A protein surface that mixes small side chains, flexible methionines and scattered charges poses a problem of balance: a binder must cover the nonpolar groups without stripping the polar ones of their partners. The target here, a DUF305 domain-containing protein from Actinomycetes, presents such a surface across its helices and adjoining loops, and the binder is an 83-residue miniprotein. Nothing that follows rests on measurement; every structure and every outcome is a prediction.

Target sequence: MKRITRVLVVSALAAATLSACTDNGDHDMSTMSSTSPGSATTSPSGTSASGAHNDADVKFATGMIPHHAQAVSMAAMVPTRASSQEVKDLAKQIQAAQDPEITQMTGWLQAWGAPVPAATGMQHGGDGMMSMDEMSQLGSATGTDFDRMWLQMMIKHHQGAITMARTELADGADADAKALAQAIIDGQSDEIATMTALLTGD

Starting binder: MKSIEELARELAKYLSPEERRELEEIVRLHRELEDPQLKQFVIDFLEVVLEYARRGMNYFPLFRGYLIEFARYFREKRRAAAQ

Structure prediction before any mutation:
Amino acid sequence: MKRITRVLVVSALAAATLSACTDNGDHDMSTMSSTSPGSATTSPSGTSASGAHNDADVKFATGMIPHHAQAVSMAAMVPTRASSQEVKDLAKQIQAAQDPEITQMTGWLQAWGAPVPAATGMQHGGDGMMSMDEMSQLGSATGTDFDRMWLQMMIKHHQGAITMARTELADGADADAKALAQAIIDGQSDEIATMTALLTGD
Amino acid sequence: MKSIEELARELAKYLSPEERRELEEIVRLHRELEDPQLKQFVIDFLEVVLEYARRGMNYFPLFRGYLIEFARYFREKRRAAAQ
């Protein structure tokens, strides 16, 4: 049985993509001059594709944070319920990848002056998210029934994230948000392939 | 593994007064859940939140609403089934 370990490569999108912000420490002209790359001036036509970020970038981060939170909650069930070591290993991998992405998107919303979502009112079952009944069914399962249910639900969940990320690529303006969206597509497509192989026995 | 009360006591050290009130609500709702696996899910999730908090990352604001809605939903579902 071959292990698909290439998913770890995608998690390198974290602070490295934001390292360009550390160069701002050398810049002295932008603090007092009007030559700053300020988003306020470049965003007067928020419905037009221009500037440092747009409404699609905000929608992407706002929607993806609670979407990732549900993946973390699904991964939290695994240690006490799963029978498959491969499911246990994959859950740890997903949880580890989601953490820096939640932190990154939270920082963007704060920098953009947009509200950071709480997970209250997770009433939408769209974007591949599990309903409360589905989460209950998963939480009540153990063993091979849990493994199969978790894999099926996590595939559906990942497909929703990829759809959201494709929308960000198409409509977004912020380079870091689009880079994350691409990383989500690549990494979660690899994870879907892994989960599909686990469901079918390879 | 800790009881919900021990977890709440430890987690409260990292929370604002408002967040502590929400945590107290999660603890009350947890006591009313009957399914041991759902009760364990709430504990497992709070252990993850506490682990992040010890690393300086307060994820309770992100997850508190989800846990409250989860626990309320299954408490009310149980009460409806008992009526």
């Amino acid at each position: 049985m071959k292990r698909i370990t290439r998913v770890l490569v995608v998690s390198a999108l974290a602070a490295a993509t934001l390292s360009a912000c550390t160069d701002n420490g050398d810049h002295d002209m932008s603090t007092m001059s009007s030559t700053s790359p300020g988003s306020a001036t470049t965003s007067p036509s928020g419905t037009s594709a221009s500037g440092a970020h747009n409404d699609a970038d905000v929608k992407f981060a706002t929607g993806m944070i609670p979407h990732h939170a549900q993946a973390v909650s699904m991964a939290a069930m695994v240690p006490t319920r799963a029978s498959s070591q491969e499911v246990k290993d994959l859950a740890k991998q997903i949880q580890a990848a989601q953490d820096p992405e939640i932190t990154q998107m939270t920082g963007w919303l704060q920098a953009w002056g947009a509200p950071v979502p709480a997970a209250t009112g997770m009433q939408h079952g769209g974007d591949g998210m599990m309903s409360m009944d589905e989460m209950s069914q998963l939480g009540s399962a153990t063993g091979t029934d849990f493994d199969r249910m978790w894999l099926q639900m996590m595939i559906k969940h990942h497909q929703g994230a990829i759809t959201m990320a494709r929308t960000e690529l198409a409509d977004g303006a912020d380079a870091d948000a689009k880079a994350l969206a691409q990383a989500i597509i690549d990494g979660q497509s690899d994870e879907i392939a892994t989960m599909t192989a686990l469901l079918t026995g390879d | 593994m800790k009881s919900i009360e021990e977890l709440a006591r430890e987690l409260a050290k990292y929370l604002s007064p408002e967040e502590r009130r929400e945590l107290e609500e999660i603890v009350r709702l947890h006591r009313e859940l009957e399914d041991p696996q759902l009760k364990q899910f709430v504990i497992d999730f709070l252990e993850v939140v506490l682990e992040y908090a010890r690393r300086g990352m307060n994820y309770f604001p992100l997850f508190r609403g989800y846990l409250i809605e989860f626990a309320r939903y299954f408490r009310e579902k149980r009460r409806a089934a008992a009526q």

The binder faces the target with helices 3 and 4 and their neighbouring loops. Each mutant is built on, and compared with, the current lead, which at the outset is the starting binder.

The predicted effect of p.Asp44Glu/p.Phe63Ile/p.Phe70Pro on binding is a reduction. In the current lead, Asp44 hydrogen-bonds to target Thr80 and forms a salt bridge with Arg81, Phe63 rests on target Ala69 and Val72, and Phe70 covers target Met132 and Met135. The mutant cannot be placed reliably on the target. Proline, which lacks a backbone NH, may disrupt helix 4, but the three changes cannot be separated, and none is kept.

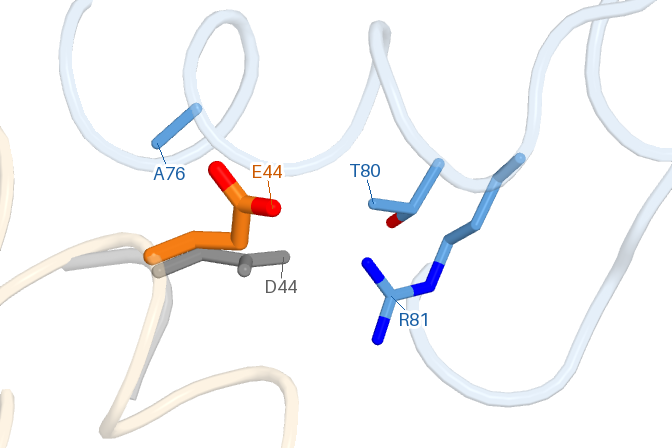
The p.Asp44Glu change, overlaid on the earlier design's pose, with the old side chain gray, the new one orange, and target Ala76, Thr80 and Arg81 blue. In every panel, a dashed line is a polar contact in that particular model; the discussion ignores those that don't recur across predictions.

With p.Met57Arg, binding is expected to increase relative to the current lead. Methionine at this loop position only grazes target Asp99 and Thr103, whereas arginine forms a salt bridge with Asp99. Binder Arg55 gives up its own bridge to that carboxylate, which suggests that position 57 is the better place from which to supply the charge. This mutant becomes the current lead.

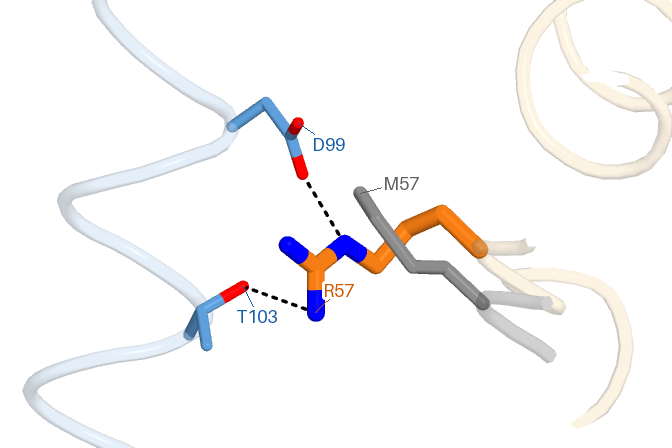
The p.Met57Arg change beside target Asp99 and Thr103.

For p.Tyr73Asn, the modelled effect on affinity is detrimental. Tyrosine in helix 4 lies against target Met132 and hydrogen-bonds to Asp133. Asparagine keeps the methionine contact but appears too short to make the bond. Binder Phe70 also loses Met132, although binder Glu69 gains it. Tyrosine stays.

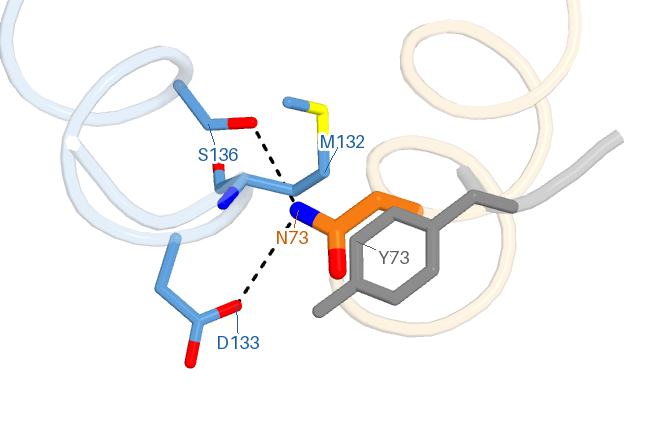
The p.Tyr73Asn change with target Met132, Asp133 and Ser136.

Judged against the current lead, p.Leu62Tyr brings a reduction in predicted binding. This helix 4 leucine nestles among target Ile65, Ala69, Ile102 and Ala118, and its backbone hydrogen-bonds to that of target Ala119. With tyrosine, no dependable binding geometry emerges. The larger, hydroxyl-bearing ring probably fits poorly among these aliphatic groups, and the change is dropped.

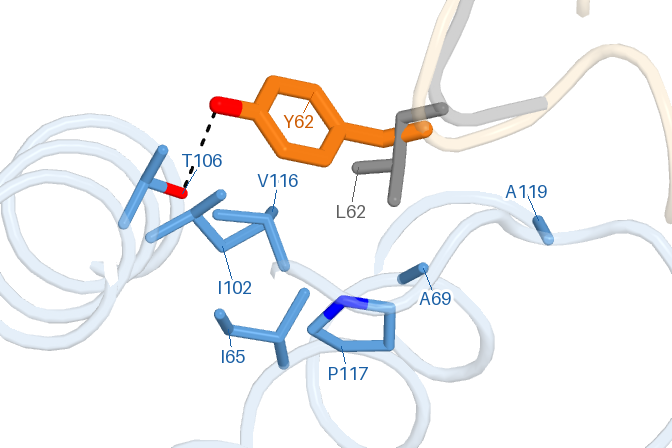
The p.Leu62Tyr change among target residues including Ile65, Ala69, Ile102 and Ala119.

Once p.Phe74Val is introduced, binding is expected to increase. Phenylalanine in helix 4 presses against target Ser136, which valine scarcely reaches. Elsewhere, however, binder Asp35 gains a hydrogen bond to target Ser140, while binder Leu38 and Phe41 meet target Gly139 and Ser73, respectively. Removing the ring may let the rest of the binder settle more closely. The change is carried forward.

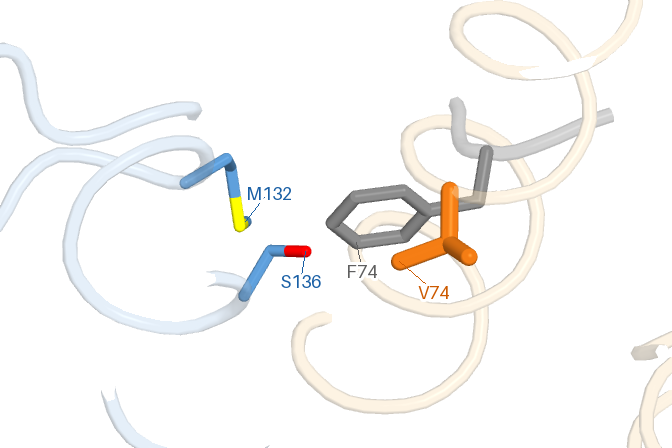
The p.Phe74Val change near target Met132 and Ser136.

The computed effect of p.Tyr59Ile on affinity is strongly detrimental. This loop tyrosine lies against target Asp99 and Ile102, and hydrogen-bonds to Thr103 and to both the side chain and backbone of Asp99. Isoleucine makes no persistent contact, and binder Leu62, Tyr66 and Glu69 lose packing too. The ring and hydroxyl together seem to anchor the loop and the helix that follows, so tyrosine is retained.

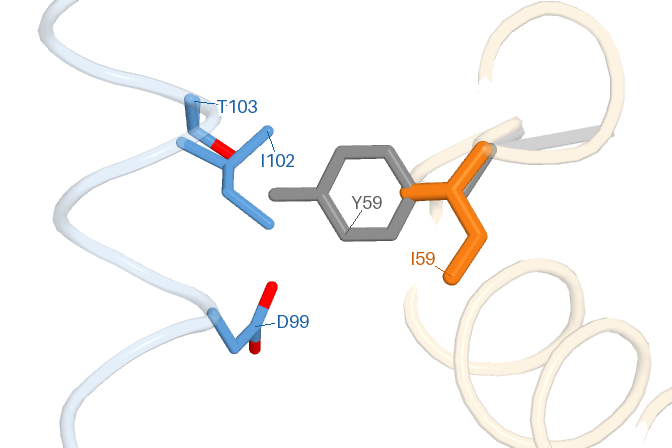
The p.Tyr59Ile change with target Asp99, Ile102 and Thr103.

The effect of p.Leu38Tyr on binding is a predicted reduction. Leucine, early in helix 3, touches target Gly139, whereas tyrosine finds no lasting partner. Binder Gln37 picks up contacts with target Ser136 but loses its backbone hydrogen bond to target Arg81, and binder Asp35 and Gln40 release target Ser140 and Thr80. The bulkier residue apparently displaces this end of the helix, and it is not adopted.

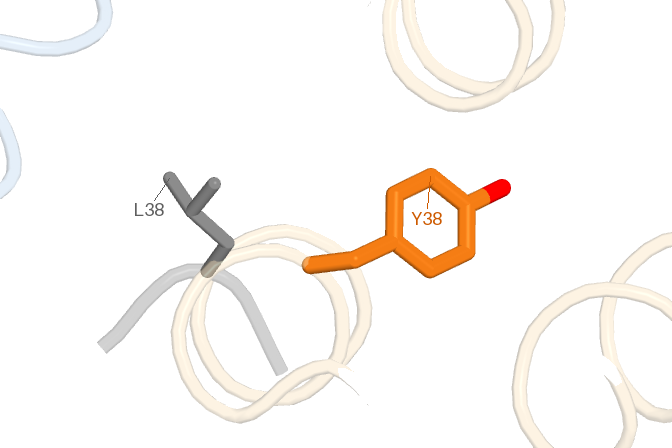
The p.Leu38Tyr change, with the old binder superimposed on the new pose.

With p.Gln37Lys/p.Arg57Glu/p.Gly65Ala, binding is expected to decrease sharply. Lys37 preserves the contacts of glutamine and adds a hydrogen bond to the backbone of target Ser140, while Ala65, like glycine, merely brushes a target loop. Glu57 loses the salt bridge to target Asp99, and binder Tyr59 slips off target Ile102. Charge reversal beside a carboxylate is the likeliest cause, although it is not tested alone. The current lead stands.

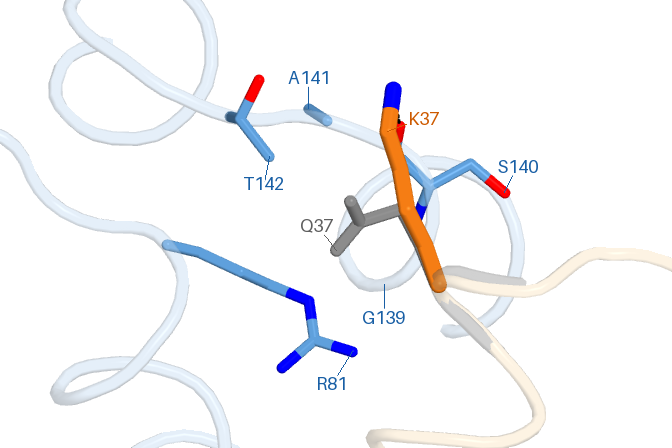
The p.Gln37Lys change near target Arg81, Ser140 and Thr142.

For p.Phe45Val, the predicted effect on affinity is strongly beneficial. Both side chains contact target Ser73 from helix 3, so the difference shows in their neighbours. Binder Leu38 now reaches target Ser136, Phe41 reaches target Met135, and Asp44 reaches target Ala76, though binder Glu69 leaves target Gly121. A reasonable inference is that the ring props the helix away from the surface. Valine enters the current lead.

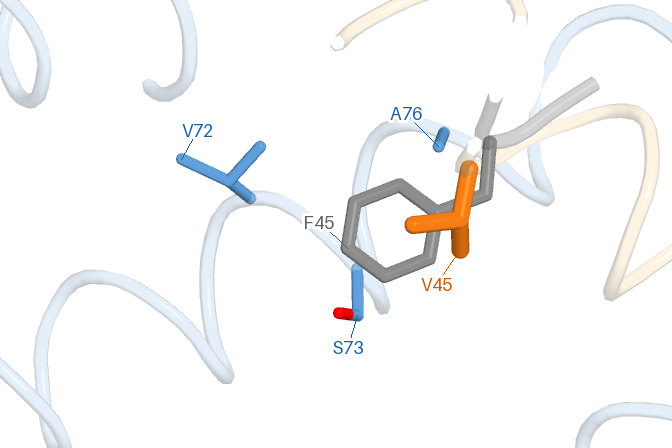
The p.Phe45Val change facing target Val72, Ser73 and Ala76.

The modelled effect of p.Tyr52His on binding is neutral. Histidine in helix 3 lies against target Asp99 as tyrosine does and adds a hydrogen bond to it, but binder Arg57 loses its packing and salt bridge there. One partner for the carboxylate seems to replace another, and the change is not kept.

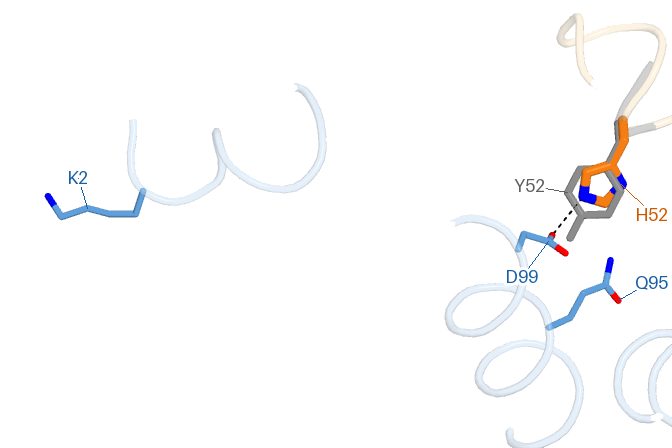
The p.Tyr52His change with target Lys2, Gln95 and Asp99.

Binding of the p.Phe63Tyr mutant is expected to stay level with the current lead. The ring in helix 4 still covers target Ala69, and the new hydroxyl bonds to that residue's backbone, but contact with target Val72 is lost. Binder Arg57 gains packing against target Thr103. Gains and losses plausibly cancel, and phenylalanine remains.

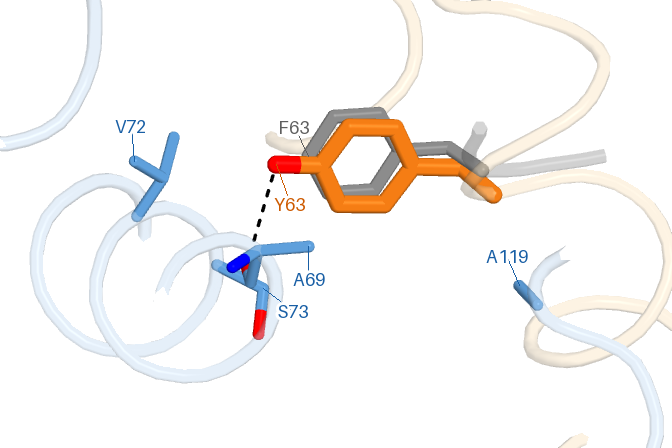
The p.Phe63Tyr change beside target Ala69, Val72, Ser73 and Ala119.

No effect on affinity is expected from p.Val74Glu. Glutamate hydrogen-bonds to target Ser136, which valine hardly contacts, and binder Lys77 bonds to the same serine. Such bonds often yield little because they replace bonds to water, which may be the case here. The current lead keeps valine.

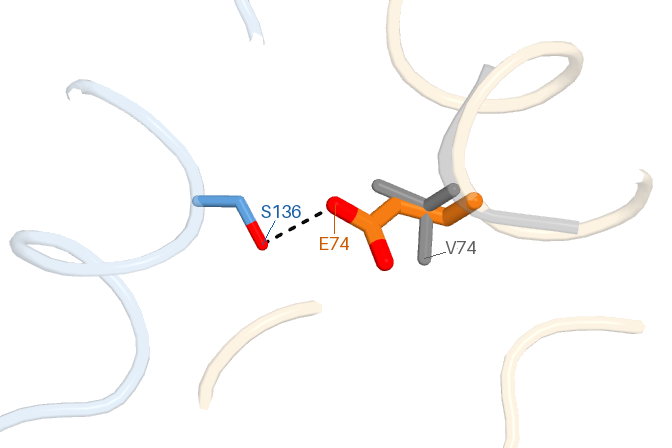
The p.Val74Glu change next to target Ser136.

The predicted effect of p.Asp35His/p.Gln37Arg/p.Tyr66Phe on binding is an improvement. In the loop before helix 3, His35 rests against target Ser140 where aspartate makes a hydrogen bond. Arg37 retains the contacts with target Arg81, Ser140 and Thr142 and adds a bond to the Ser140 backbone. In helix 4, the ring at position 66 moves from target Met122 to Met132 and Met135, whose sulfur-containing side chains suit aromatic partners. No single change can be credited, and all three are carried forward.

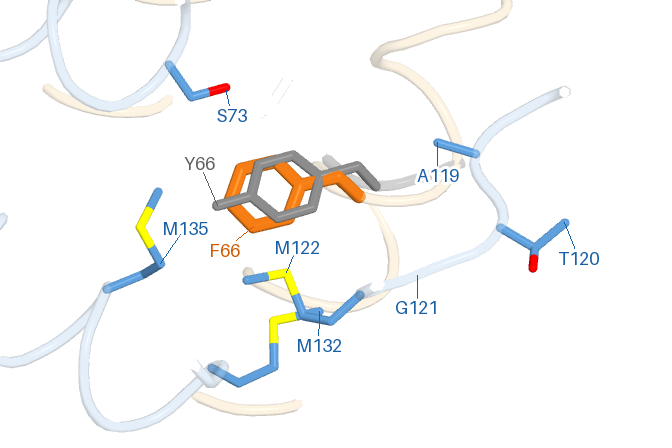
The p.Tyr66Phe change among target residues including Met122, Met132 and Met135.

With p.Gly65Val, binding is expected to match that of the current lead. Glycine in helix 4 shares a main-chain hydrogen bond with target Ala119, valine holds no stable contact, and binder Phe66 loses target Met135. The contacts do not explain why these losses cost so little. Glycine stays.

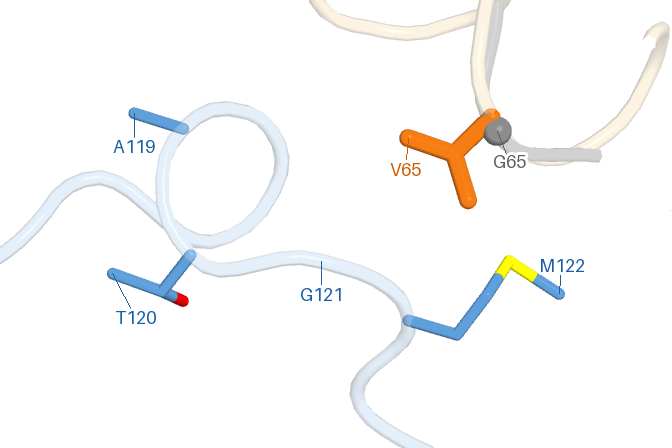
The p.Gly65Val change alongside target Ala119, Thr120, Gly121 and Met122.

The p.Leu38Ile change has no appreciable effect on computed affinity. Isoleucine contacts target Ser136 and Gly139 just as leucine does. Taken with the tyrosine mutant, this suggests that the position suits a medium aliphatic side chain, however it branches. Leucine is retained.

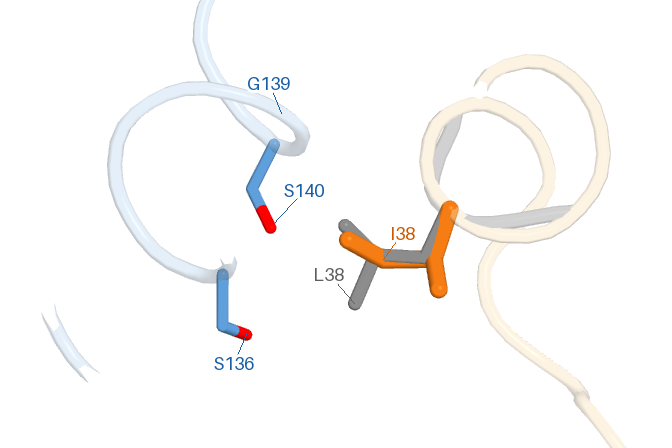
The p.Leu38Ile change with target Ser136, Gly139 and Ser140.

Judged against the current lead, p.His35Asn is predicted to be neutral. Asparagine replaces the packing of histidine against target Ser140 with a hydrogen bond. Either interaction appears to serve this loop position, and histidine remains.

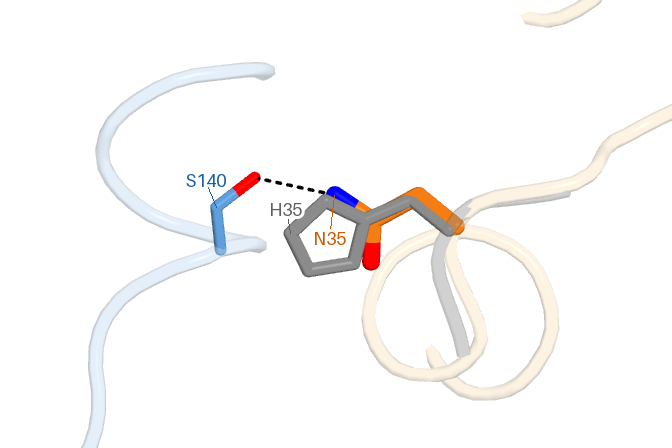
The p.His35Asn change beside target Ser140.

Once p.Phe63Asn is introduced, binding is expected to decrease. Asparagine abandons target Ala69 and Val72 and only skims Ser73 and Ala119, while binder Arg57 and Tyr59 lose their hydrogen bonds to target Thr103. Since tyrosine is tolerated here, a ring probably both covers the nonpolar patch and steadies the preceding loop. The change is discarded.

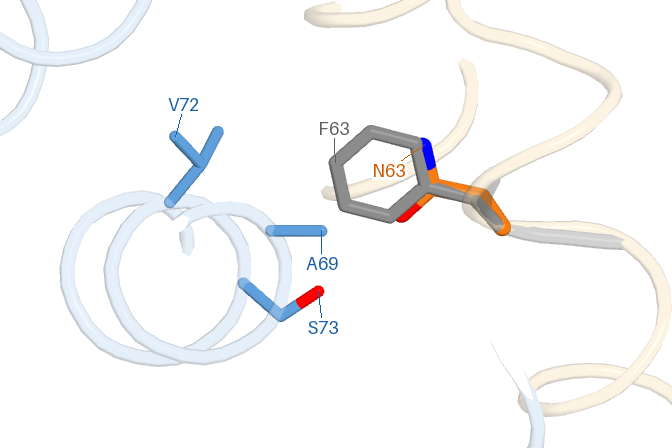
The p.Phe63Asn change facing target Ala69, Val72 and Ser73.

The best design of the series is therefore p.Asp35His/p.Gln37Arg/p.Phe45Val/p.Met57Arg/p.Tyr66Phe/p.Phe74Val. It is predicted to bind far better than the starting binder, and its interface is modelled with confidence.

Final binder: MKSIEELARELAKYLSPEERRELEEIVRLHRELEHPRLKQFVIDVLEVVLEYARRGRNYFPLFRGFLIEFARYVREKRRAAAQ

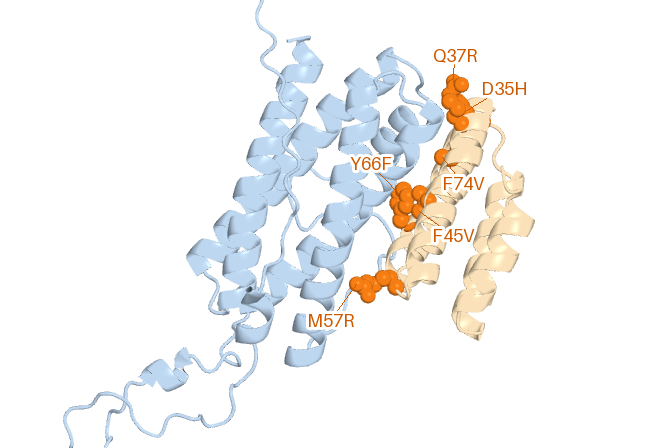
The whole final complex, with the target pale blue, the binder pale orange, and side chains that differ from the start as orange spheres.

The predictions favor a binder with a nonpolar centre and well-matched polar groups around it. In the centre, binder Leu62 meets target Ile65 and Ile102, an aromatic ring at position 63 covers target Ala69, and binder Phe41, Phe66 and Phe70 engage the target's methionines. Around them, binder Arg57 and Tyr59 hold target Asp99 and Thr103, binder Tyr73 and Lys77 pair with target Asp133, and binder Asp44 pairs with target Arg81. Opposite the target's serines, moderate size is preferred: valine at binder position 45, valine or glutamate at 74, and leucine or isoleucine at 38. Positions 35, 52 and 65 allow some variation, and an added hydrogen bond does not by itself promise a gain. The predictions argue against bulky rings at 38, 45, 62 and 74, against shortening the aromatic residues at 59, 63 and 73, and, less certainly, against a negative charge at 57 or a proline within helix 4.